The target was a VOC family protein from Bacteroidota.

Target sequence: MAQINAYINFNGQCREAMNFYQHCLGGELNLQKISESPMAAQLPSQKAGQILHGSLVSDSIVIMASDISAFNFVKGNNVNLCLQCDSNAEIDKYFLSLSRDGVVKTPLHQTFWGSTYGEFTDRYGISWILNYTKH

Starting binder sequence: MSSSSSSSSRRLRRLIRRVWRESLEITLNQLAQAFIQQVRRRAAETGDTENVEEEIEEILRRFERIRKEMLQ

In silico complex, binder last:
Amino acid sequence: MAQINAYINFNGQCREAMNFYQHCLGGELNLQKISESPMAAQLPSQKAGQILHGSLVSDSIVIMASDISAFNFVKGNNVNLCLQCDSNAEIDKYFLSLSRDGVVKTPLHQTFWGSTYGEFTDRYGISWILNYTKH
Amino acid sequence: MSSSSSSSSRRLRRLIRRVWRESLEITLNQLAQAFIQQVRRRAAETGDTENVEEEIEEILRRFERIRKEMLQ
């Protein structure tokens, strides 16, 4: 069965960003530095402290990441990570923490039909949609 | 919370290991493509294209060895 997972390319901020996401979302964080792998011999020595690959995993969240970035690294704005929350308490907590020092696009609010919704770009340039649908 | 069944814990541990393997393989693929692009760019800039395909094959063999070593 196919699955969609997020894979985020950073250009040096992977450790900082992934620690931040773990603090906000929970889960098990695993990171491997370039210097901790055979790839150290293949890359410039100044990259040794950067992250070769990493994952943040819980029952419901999978985020992969690395500091391996394209030659012409560019942050985009056309993809969002959508976090479907299970309560107002949960969405309030996540919106507050993840959006700190970022740019709020749409403040967290209740929609006409009772959903709670908000949008922001976080401090690392990742775009998020947070949503909670009441039944 | 701590009442999570041991089967739930085993499923989560399997997911963690699978995602770790997948994140590594994706990263190694991105790196291999970057190395190949460097070879092709250098050849285009210098006009030295004679050994390009041999260099690319060596890169792919090297990354396969690295992948196998890291996934043991």
């Amino acid at each position: 069965m196919a699955q969609i997972n997020a894979y985020i390319n950073f250009n040096g901020q992977c450790r900082e960003a992934m620690n931040f996401y773990q603090h906000c979302l929970g889960g098990e964080l695993n990171l491997q530095k370039i210097s901790e792998s055979p790839m150290a011999a293949q890359l410039p020595s100044q990259k040794a402290g950067q992250i070769l690959h990493g994952s943040l995993v819980s029952d419901s969240i999978v985020i992969m990441a690395s500091d391996i970035s394209a030659f012409n690294f560019v942050k985009g704005n056309n993809v969002n990570l959508c976090l479907q929350c299970d309560s107002n308490a949960e969405i309030d907590k996540y919106f507050l923490s993840l959006s700190r020092d970022g740019v709020v696009k749409t403040p967290l609010h209740q929609t006409f039909w009772g959903s709670t919704y908000g949008e922001f770009t976080d401090r690392y340039g990742i775009s998020w949609i947070l949503n909670y649908t009441k039944h | 919370m701590s009442s999570s069944s041991s089967s739930s814990s085993r499923r989560l541990r399997r997911l963690i290991r699978r995602v770790w393997r997948e994140s590594l393989e994706i990263t190694l693929n991105q790196l291999a493509q970057a190395f190949i692009q460097q070879v092709r760019r250098r050849a285009a800039e210098t006009g030295d294209t004679e050994n390009v395909e041999e260099e690319i094959e060596e890169i792919l063999r090297r990354f396969e060895r690295i992948r196998k070593e890291m996934l043991q």

All structures and binding outcomes here were computed, and none was measured.

The first variant placed aspartate, phenylalanine, tryptophan and asparagine in place of binder Trp20, Glu22, Ser23 and Leu24, respectively. It was predicted to bind far worse than the starting design, which remained the running best. No reliable complex emerged. Trp20 had covered target Asn30, Leu31, Gln32 and His53, and Ser23 had hydrogen-bonded to His53, so losing the large ring and crowding the serine's site were plausible causes.

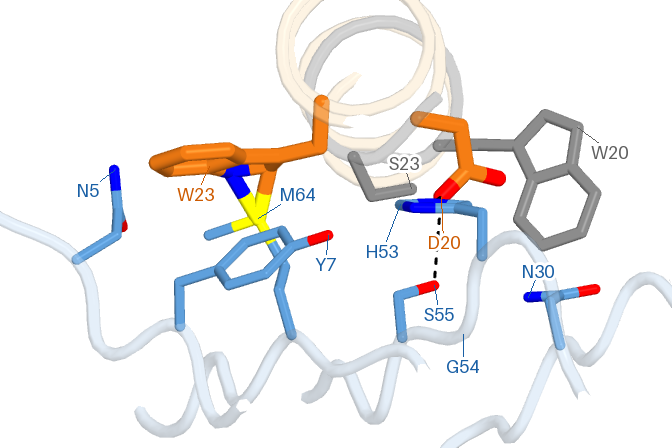
Aspartate in place of Trp20 and tryptophan in place of Ser23 near target Asn30, His53 and Met64, with old side chains gray, new ones orange and target residues blue. Here and below, any dashes link polar atoms that lie close in one sampled model; the discussion ignores those that don't recur across predictions.

The variant with methionine in place of Arg18 and alanine in place of Glu22 showed essentially unchanged predicted binding and was not kept. Arg18's hydrogen bond to target Gln3 disappeared, suggesting that it was dispensable. Ala22, like the glutamate, only grazed target Met64.

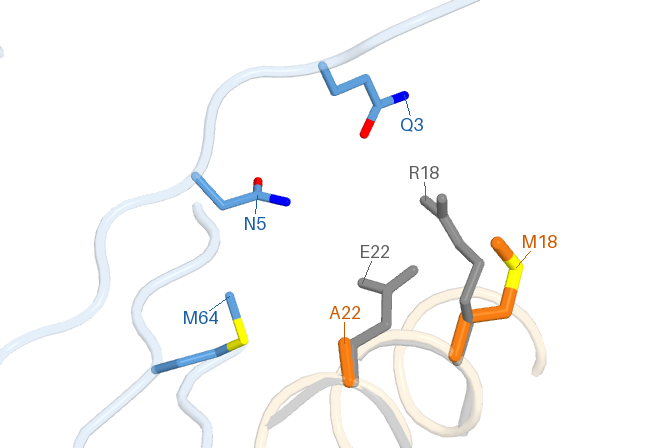
Methionine in place of Arg18 and alanine in place of Glu22, near target Gln3, Asn5 and Met64.

With asparagine in place of Leu12, leucine in place of Val19 and tyrosines in place of Ile26 and Leu28, the modelled binder engaged the target far less strongly than the running best. Its position was uncertain. Val19 had rested on target Val57, Val62 and Met64, and Ile26 on Tyr7 and Met64, where larger side chains may not have fitted.

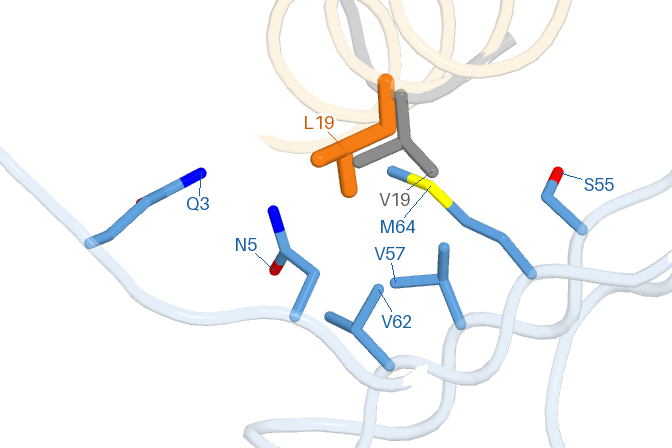
Leucine in place of Val19, near target Val57, Val62 and Met64.

Valine in place of Leu12, glutamine in place of Arg62 and lysines in place of Arg41 and Glu69 gave a binder expected to be far looser, with no dependable placement. Arg62 had hydrogen-bonded to target Gln42, while Leu12 and Glu69 had touched target Ser58 and Pro38. These contacts did not readily explain so large a change.

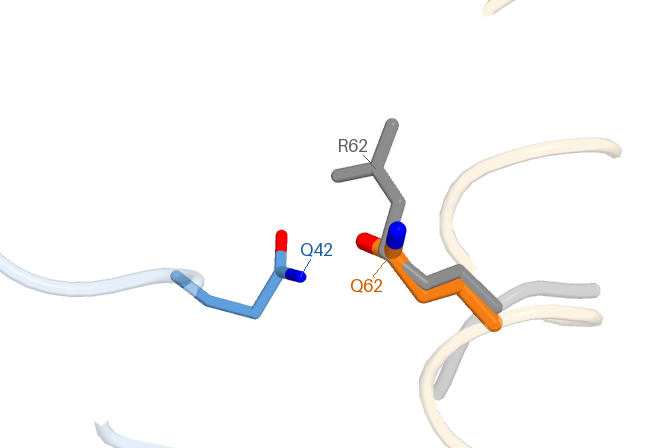
Glutamine in place of Arg62, beside target Gln42.

Against the running best, histidine in place of Leu12, asparagine in place of Ile16, serine in place of Trp20 and threonine in place of Gln30 were together predicted to be worse. Asn16 gained a hydrogen bond to target Glu28, but Ser20 only skimmed the surface the tryptophan had covered, and Thr30 lost target Tyr7 and Asn9. Binder residues 23 and 24 also lost their hydrogen bonds to target His53, with Ser23 switching to the Gly54 backbone.

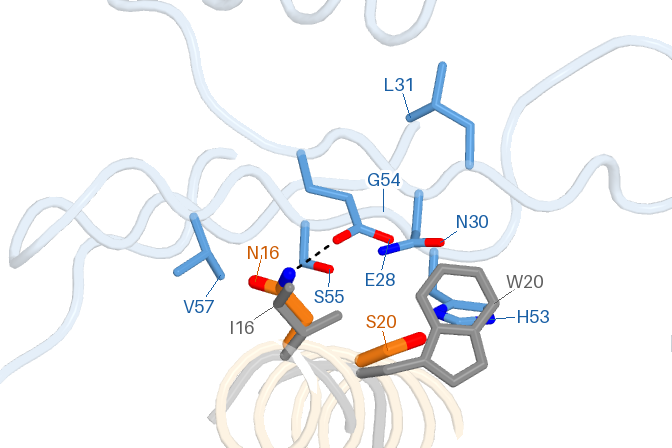
Serine in place of Trp20 and asparagine in place of Ile16, near target Glu28, Asn30, His53 and Val57.

The variant with phenylalanine in place of Arg18, threonine in place of Ser23, methionine in place of Leu31 and tyrosine in place of Glu69 showed greatly reduced predicted binding and no trustworthy complex. Threonine's extra methyl may have crowded the space between target His53 and Met64, although its effect was not isolated.

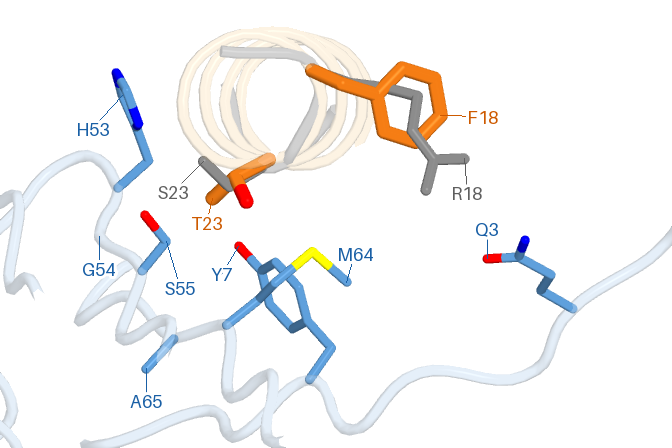
Threonine in place of Ser23 and phenylalanine in place of Arg18, near target Gln3, His53 and Met64.

With arginine in place of Val19, histidine in place of Phe35, lysine in place of Arg62 and methionine in place of Phe63, the binder was computed to engage the target far less strongly. No clear binding mode was found. Arg19 brought charge to a hydrophobic site, and the phenylalanines that had met target Met39, Gln42 and Leu43 were gone; either change could have contributed.

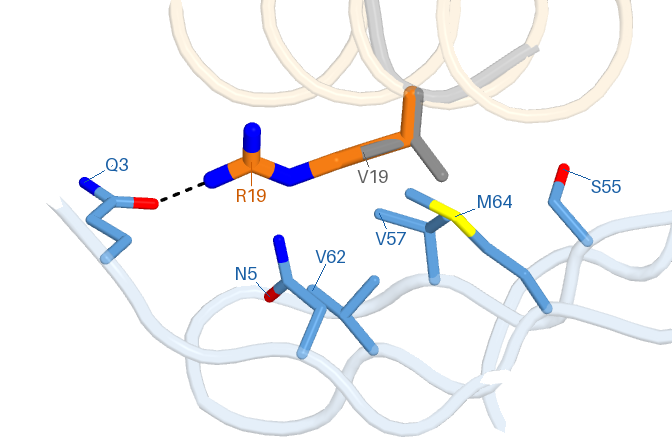
Arginine in place of Val19, near target Val57, Val62 and Met64.

Arginine in place of Leu15 and methionine in place of Glu22 gave a binder expected to be tighter, which became the running best. Arg15 kept the contact with target Val57 and added a hydrogen bond to the Ser58 backbone, a dual role suited to a long side chain with a polar tip. Met22 settled against target Met64, which glutamate had only brushed.

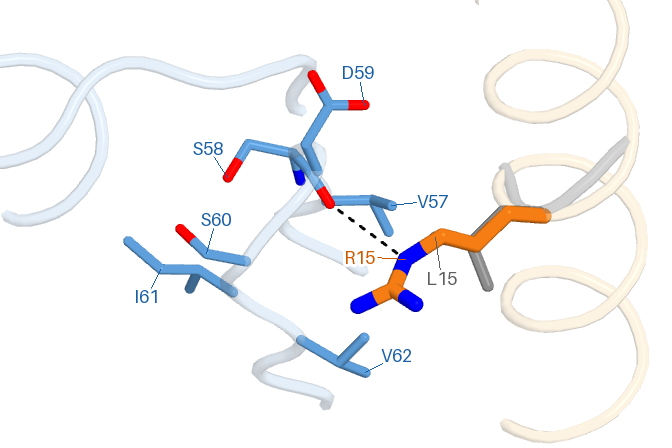
Arginine in place of Leu15, near target Val57, Ser58 and Asp59.

Lysine in place of Ser23 and proline in place of Glu69 were predicted to be far worse than the running best, leaving the binder's position unresolved. Lysine probably lacked room against target His53 and Met64, while proline could have distorted the binder's second helix near target Pro38.

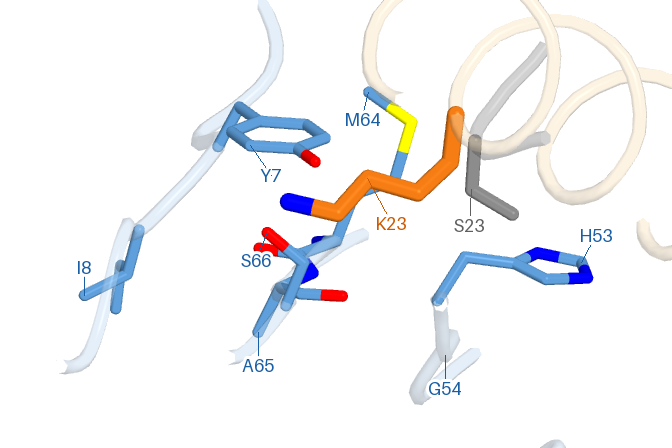
Lysine in place of Ser23, laid onto the earlier design's pose near target Tyr7, His53 and Met64.

The variant with glutamates in place of Arg41 and Arg61 showed about the same predicted binding and was set aside. Position 41 lost its contact with target Phe71, apparently at little cost, and position 61 had no lasting target contact in either form.

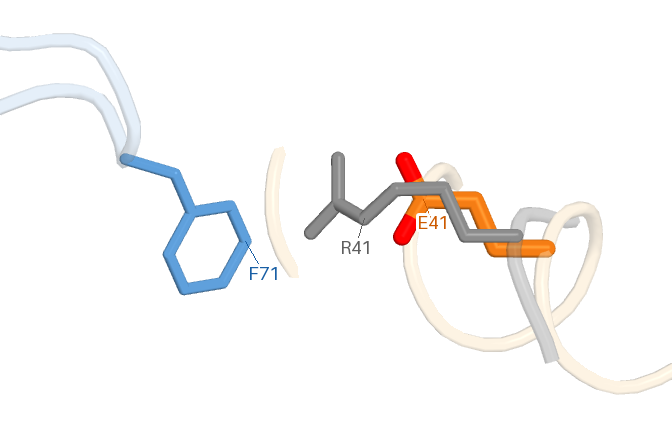
Glutamate in place of Arg41, near target Phe71.

With methionine in place of Gln30 and isoleucine in place of Leu31, the modelled binder engaged the target more strongly and became the running best. Leu31 had rested on target Ile68, whereas Ile31 also reached Met39 and Leu43. Met30 stayed on target Tyr7. Improved hydrophobic fit apparently outweighed the loss of hydrogen bonds from position 30 to target Asn9 and from binder Thr27 to the target Leu52 backbone.

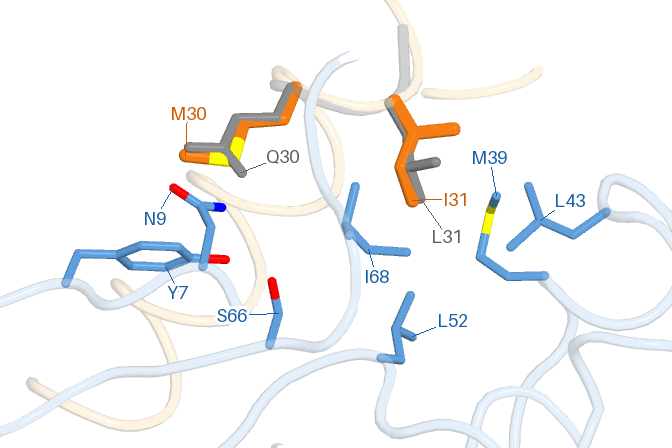
Isoleucine in place of Leu31 and methionine in place of Gln30, near target Tyr7, Met39, Leu43 and Ile68.

Serine in place of Met22 and glutamate in place of Ile66 gave a binder expected to be looser. Ser22 largely withdrew from target Met64, and Glu66 from Pro38, Met39 and Gln42. Binder Glu69 and Met70 also lost contacts, suggesting that the second helix was less well seated.

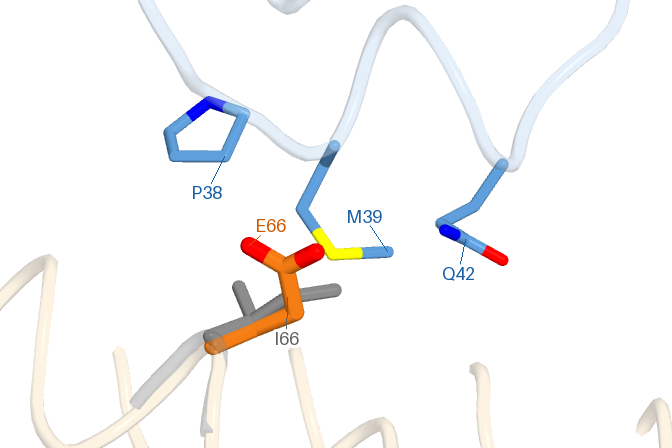
Glutamate in place of Ile66, near target Pro38, Met39 and Gln42.

Phenylalanine in place of Leu24 and leucine in place of Met70 were predicted to be worse than the running best. Phe24 preserved the packing and backbone hydrogen bond with target His53. Leu70 kept target Pro38 but lost Ser37 and Leu52, perhaps because it lacked methionine's reach.

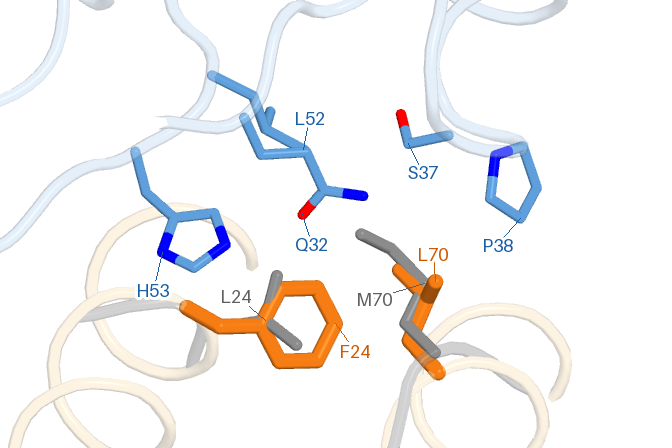
Leucine in place of Met70 and phenylalanine in place of Leu24, near target Ser37, Pro38, Leu52 and His53.

The variant with leucine in place of Ser2, lysine in place of Arg15, methionine in place of Leu24 and glycine in place of Ala34 showed improved predicted binding and became the running best. Lys15 retained target Val57 and hydrogen-bonded to the backbone of Asp59 as well as Ser58. Met24 met target His53 as leucine had, and positions 2 and 34 made no persistent target contact. The added bond was a possible, untested explanation.

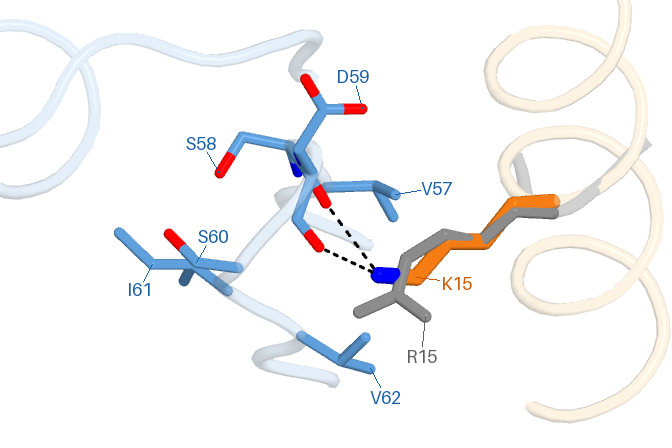
Lysine in place of Arg15, near target Val57, Ser58 and Asp59.

With isoleucine in place of Met30, leucine in place of Phe35, tyrosine in place of Phe63 and glutamate in place of Met70, the binder was computed to engage the target far less strongly. Ile30 and Tyr63 kept their target partners, but Leu35 lost Gln42, and Glu70 traded packing on Pro38 and Leu52 for a hydrogen bond to Gln32. Binder Met22, Ile66 and Glu69 also shed contacts, consistent with a general loosening.

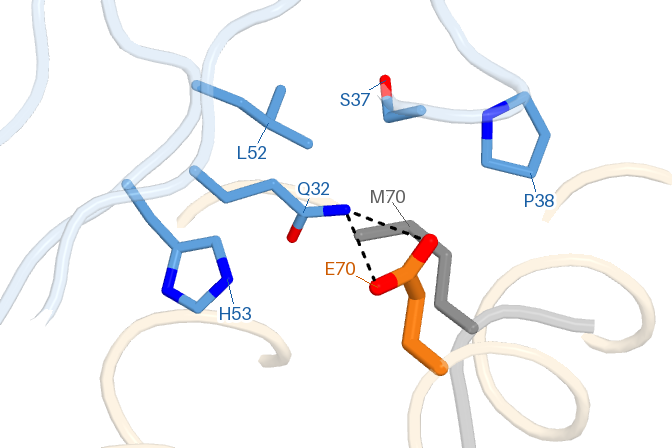
Glutamate in place of Met70, near target Gln32, Pro38 and Leu52.

Glycine in place of Ser23, arginine in place of Thr27, valine in place of Leu28 and methionine in place of Phe35 gave a binder expected to be far looser. Val28 and Met35 kept their contacts, and Arg27 added hydrogen bonds to target Asn9, Ser66 and the Ile68 backbone. However, binder residues 23 and 24 lost their bonds to target His53, and Ile26 left target Tyr7 and Met64. The bulky arginine may have displaced the helix.

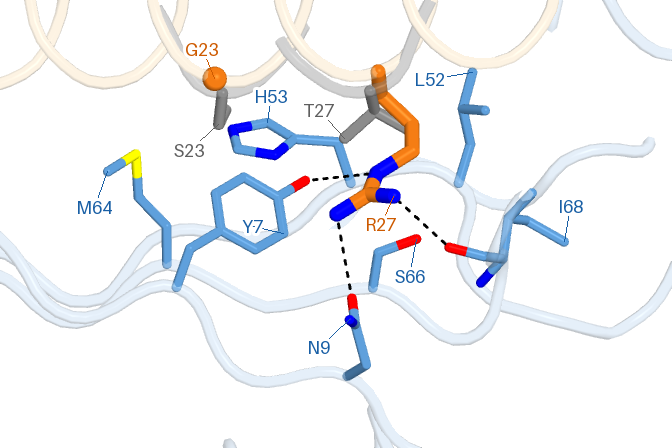
Arginine in place of Thr27 and glycine in place of Ser23, near target Tyr7, Asn9, His53 and Ser66.

Serine in place of Lys15 and asparagine in place of Val19 were predicted to be worse than the running best. Ser15 lost the bonds to the target backbone and scarcely reached Val57. Asn19 lost target Met64 and set a polar amide against Val57 and Val62, probably a poor match.

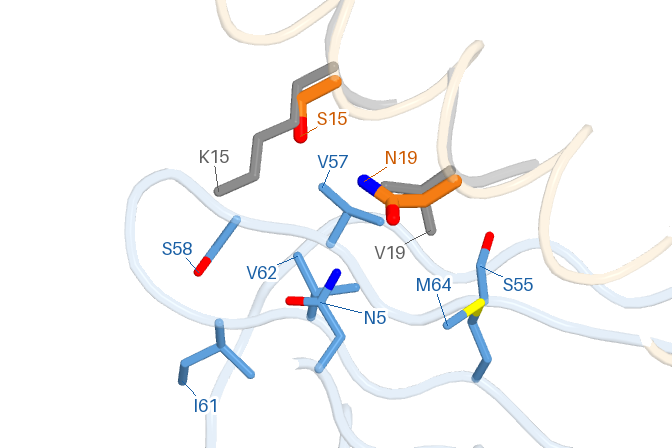
Asparagine in place of Val19 and serine in place of Lys15, near target Val57, Ser58, Val62 and Met64.

The variant with leucines in place of Met22 and Met24, methionine in place of Ile26 and serine in place of Arg62 showed reduced predicted binding. The hydrophobic replacements kept their partners, although binder Ser23 no longer packed against target His53. Ser62 lost the hydrogen bond and most contact with target Gln42, which may have contributed.

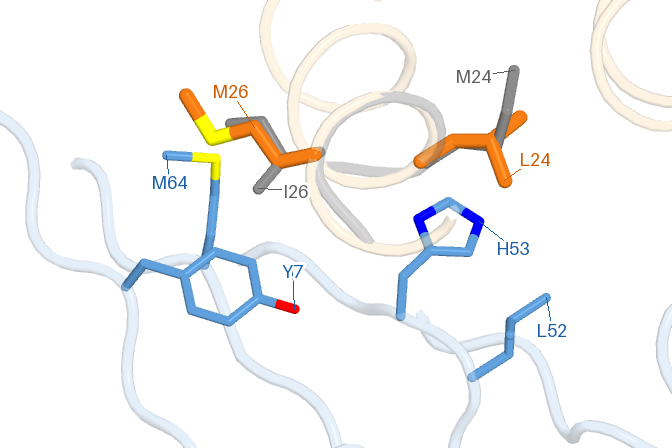
Methionine in place of Ile26 and leucine in place of Met24, near target Tyr7, His53 and Met64.

With lysine in place of Leu12 and phenylalanine in place of Ile31, the modelled binder engaged the target far less strongly. Lys12 exchanged packing on target Ser58 for a salt bridge with Asp59, and Phe31 additionally reached target Leu52 and Phe71. These gains did not explain the outcome, although binder Thr27 left target Ile68, hinting that the ring had crowded the site.

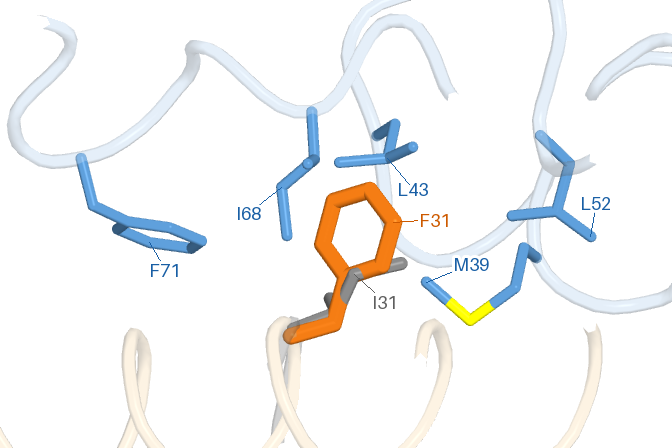
Phenylalanine in place of Ile31, near target Met39, Leu43, Leu52, Ile68 and Phe71.

The best design overall carried Leu2, Lys15, Met22, Met24, Met30, Ile31 and Gly34. It was predicted to bind far better than the starting design, with a confidently modelled interface.

Final binder sequence: MLSSSSSSSRRLRRKIRRVWRMSMEITLNMIAQGFIQQVRRRAAETGDTENVEEEIEEILRRFERIRKEMLQ

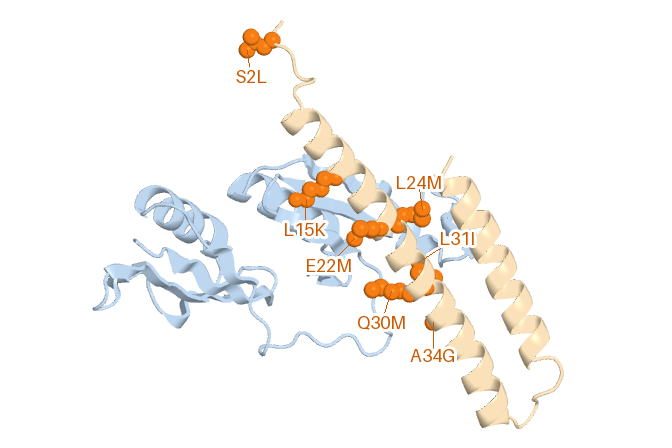
The final complex, with the target pale blue, the binder pale orange and side chains differing from the start as orange spheres.

The predictions favored a first helix laid closely along the target's strands. Binder Val19, Met22, Ile26 and Met30 supplied hydrophobic contact across target Val57, Val62, Met64 and Tyr7, while Trp20 covered Asn30 to Gln32 and His53. Small hydroxyl side chains at binder positions 23 and 27 hydrogen-bonded to target His53 and Tyr7, and a long basic residue at 15 reached the target backbone around Ser58.

Around target Pro38, Met39, Gln42, Leu43, Leu52 and Ile68, the predictions favored hydrophobic binder residues Ile31, Phe35, Phe63, Ile66 and Met70, with Arg62 bonding to Gln42. Because replacements were always combined, these individual preferences remained inferences. The changes to avoid appeared to be any replacement of Ser23, extra bulk at 27 or 31, and polar residues at 19, 20, 66 or 70. New hydrogen bonds or salt bridges did not rescue predicted binding when the central packing was disturbed.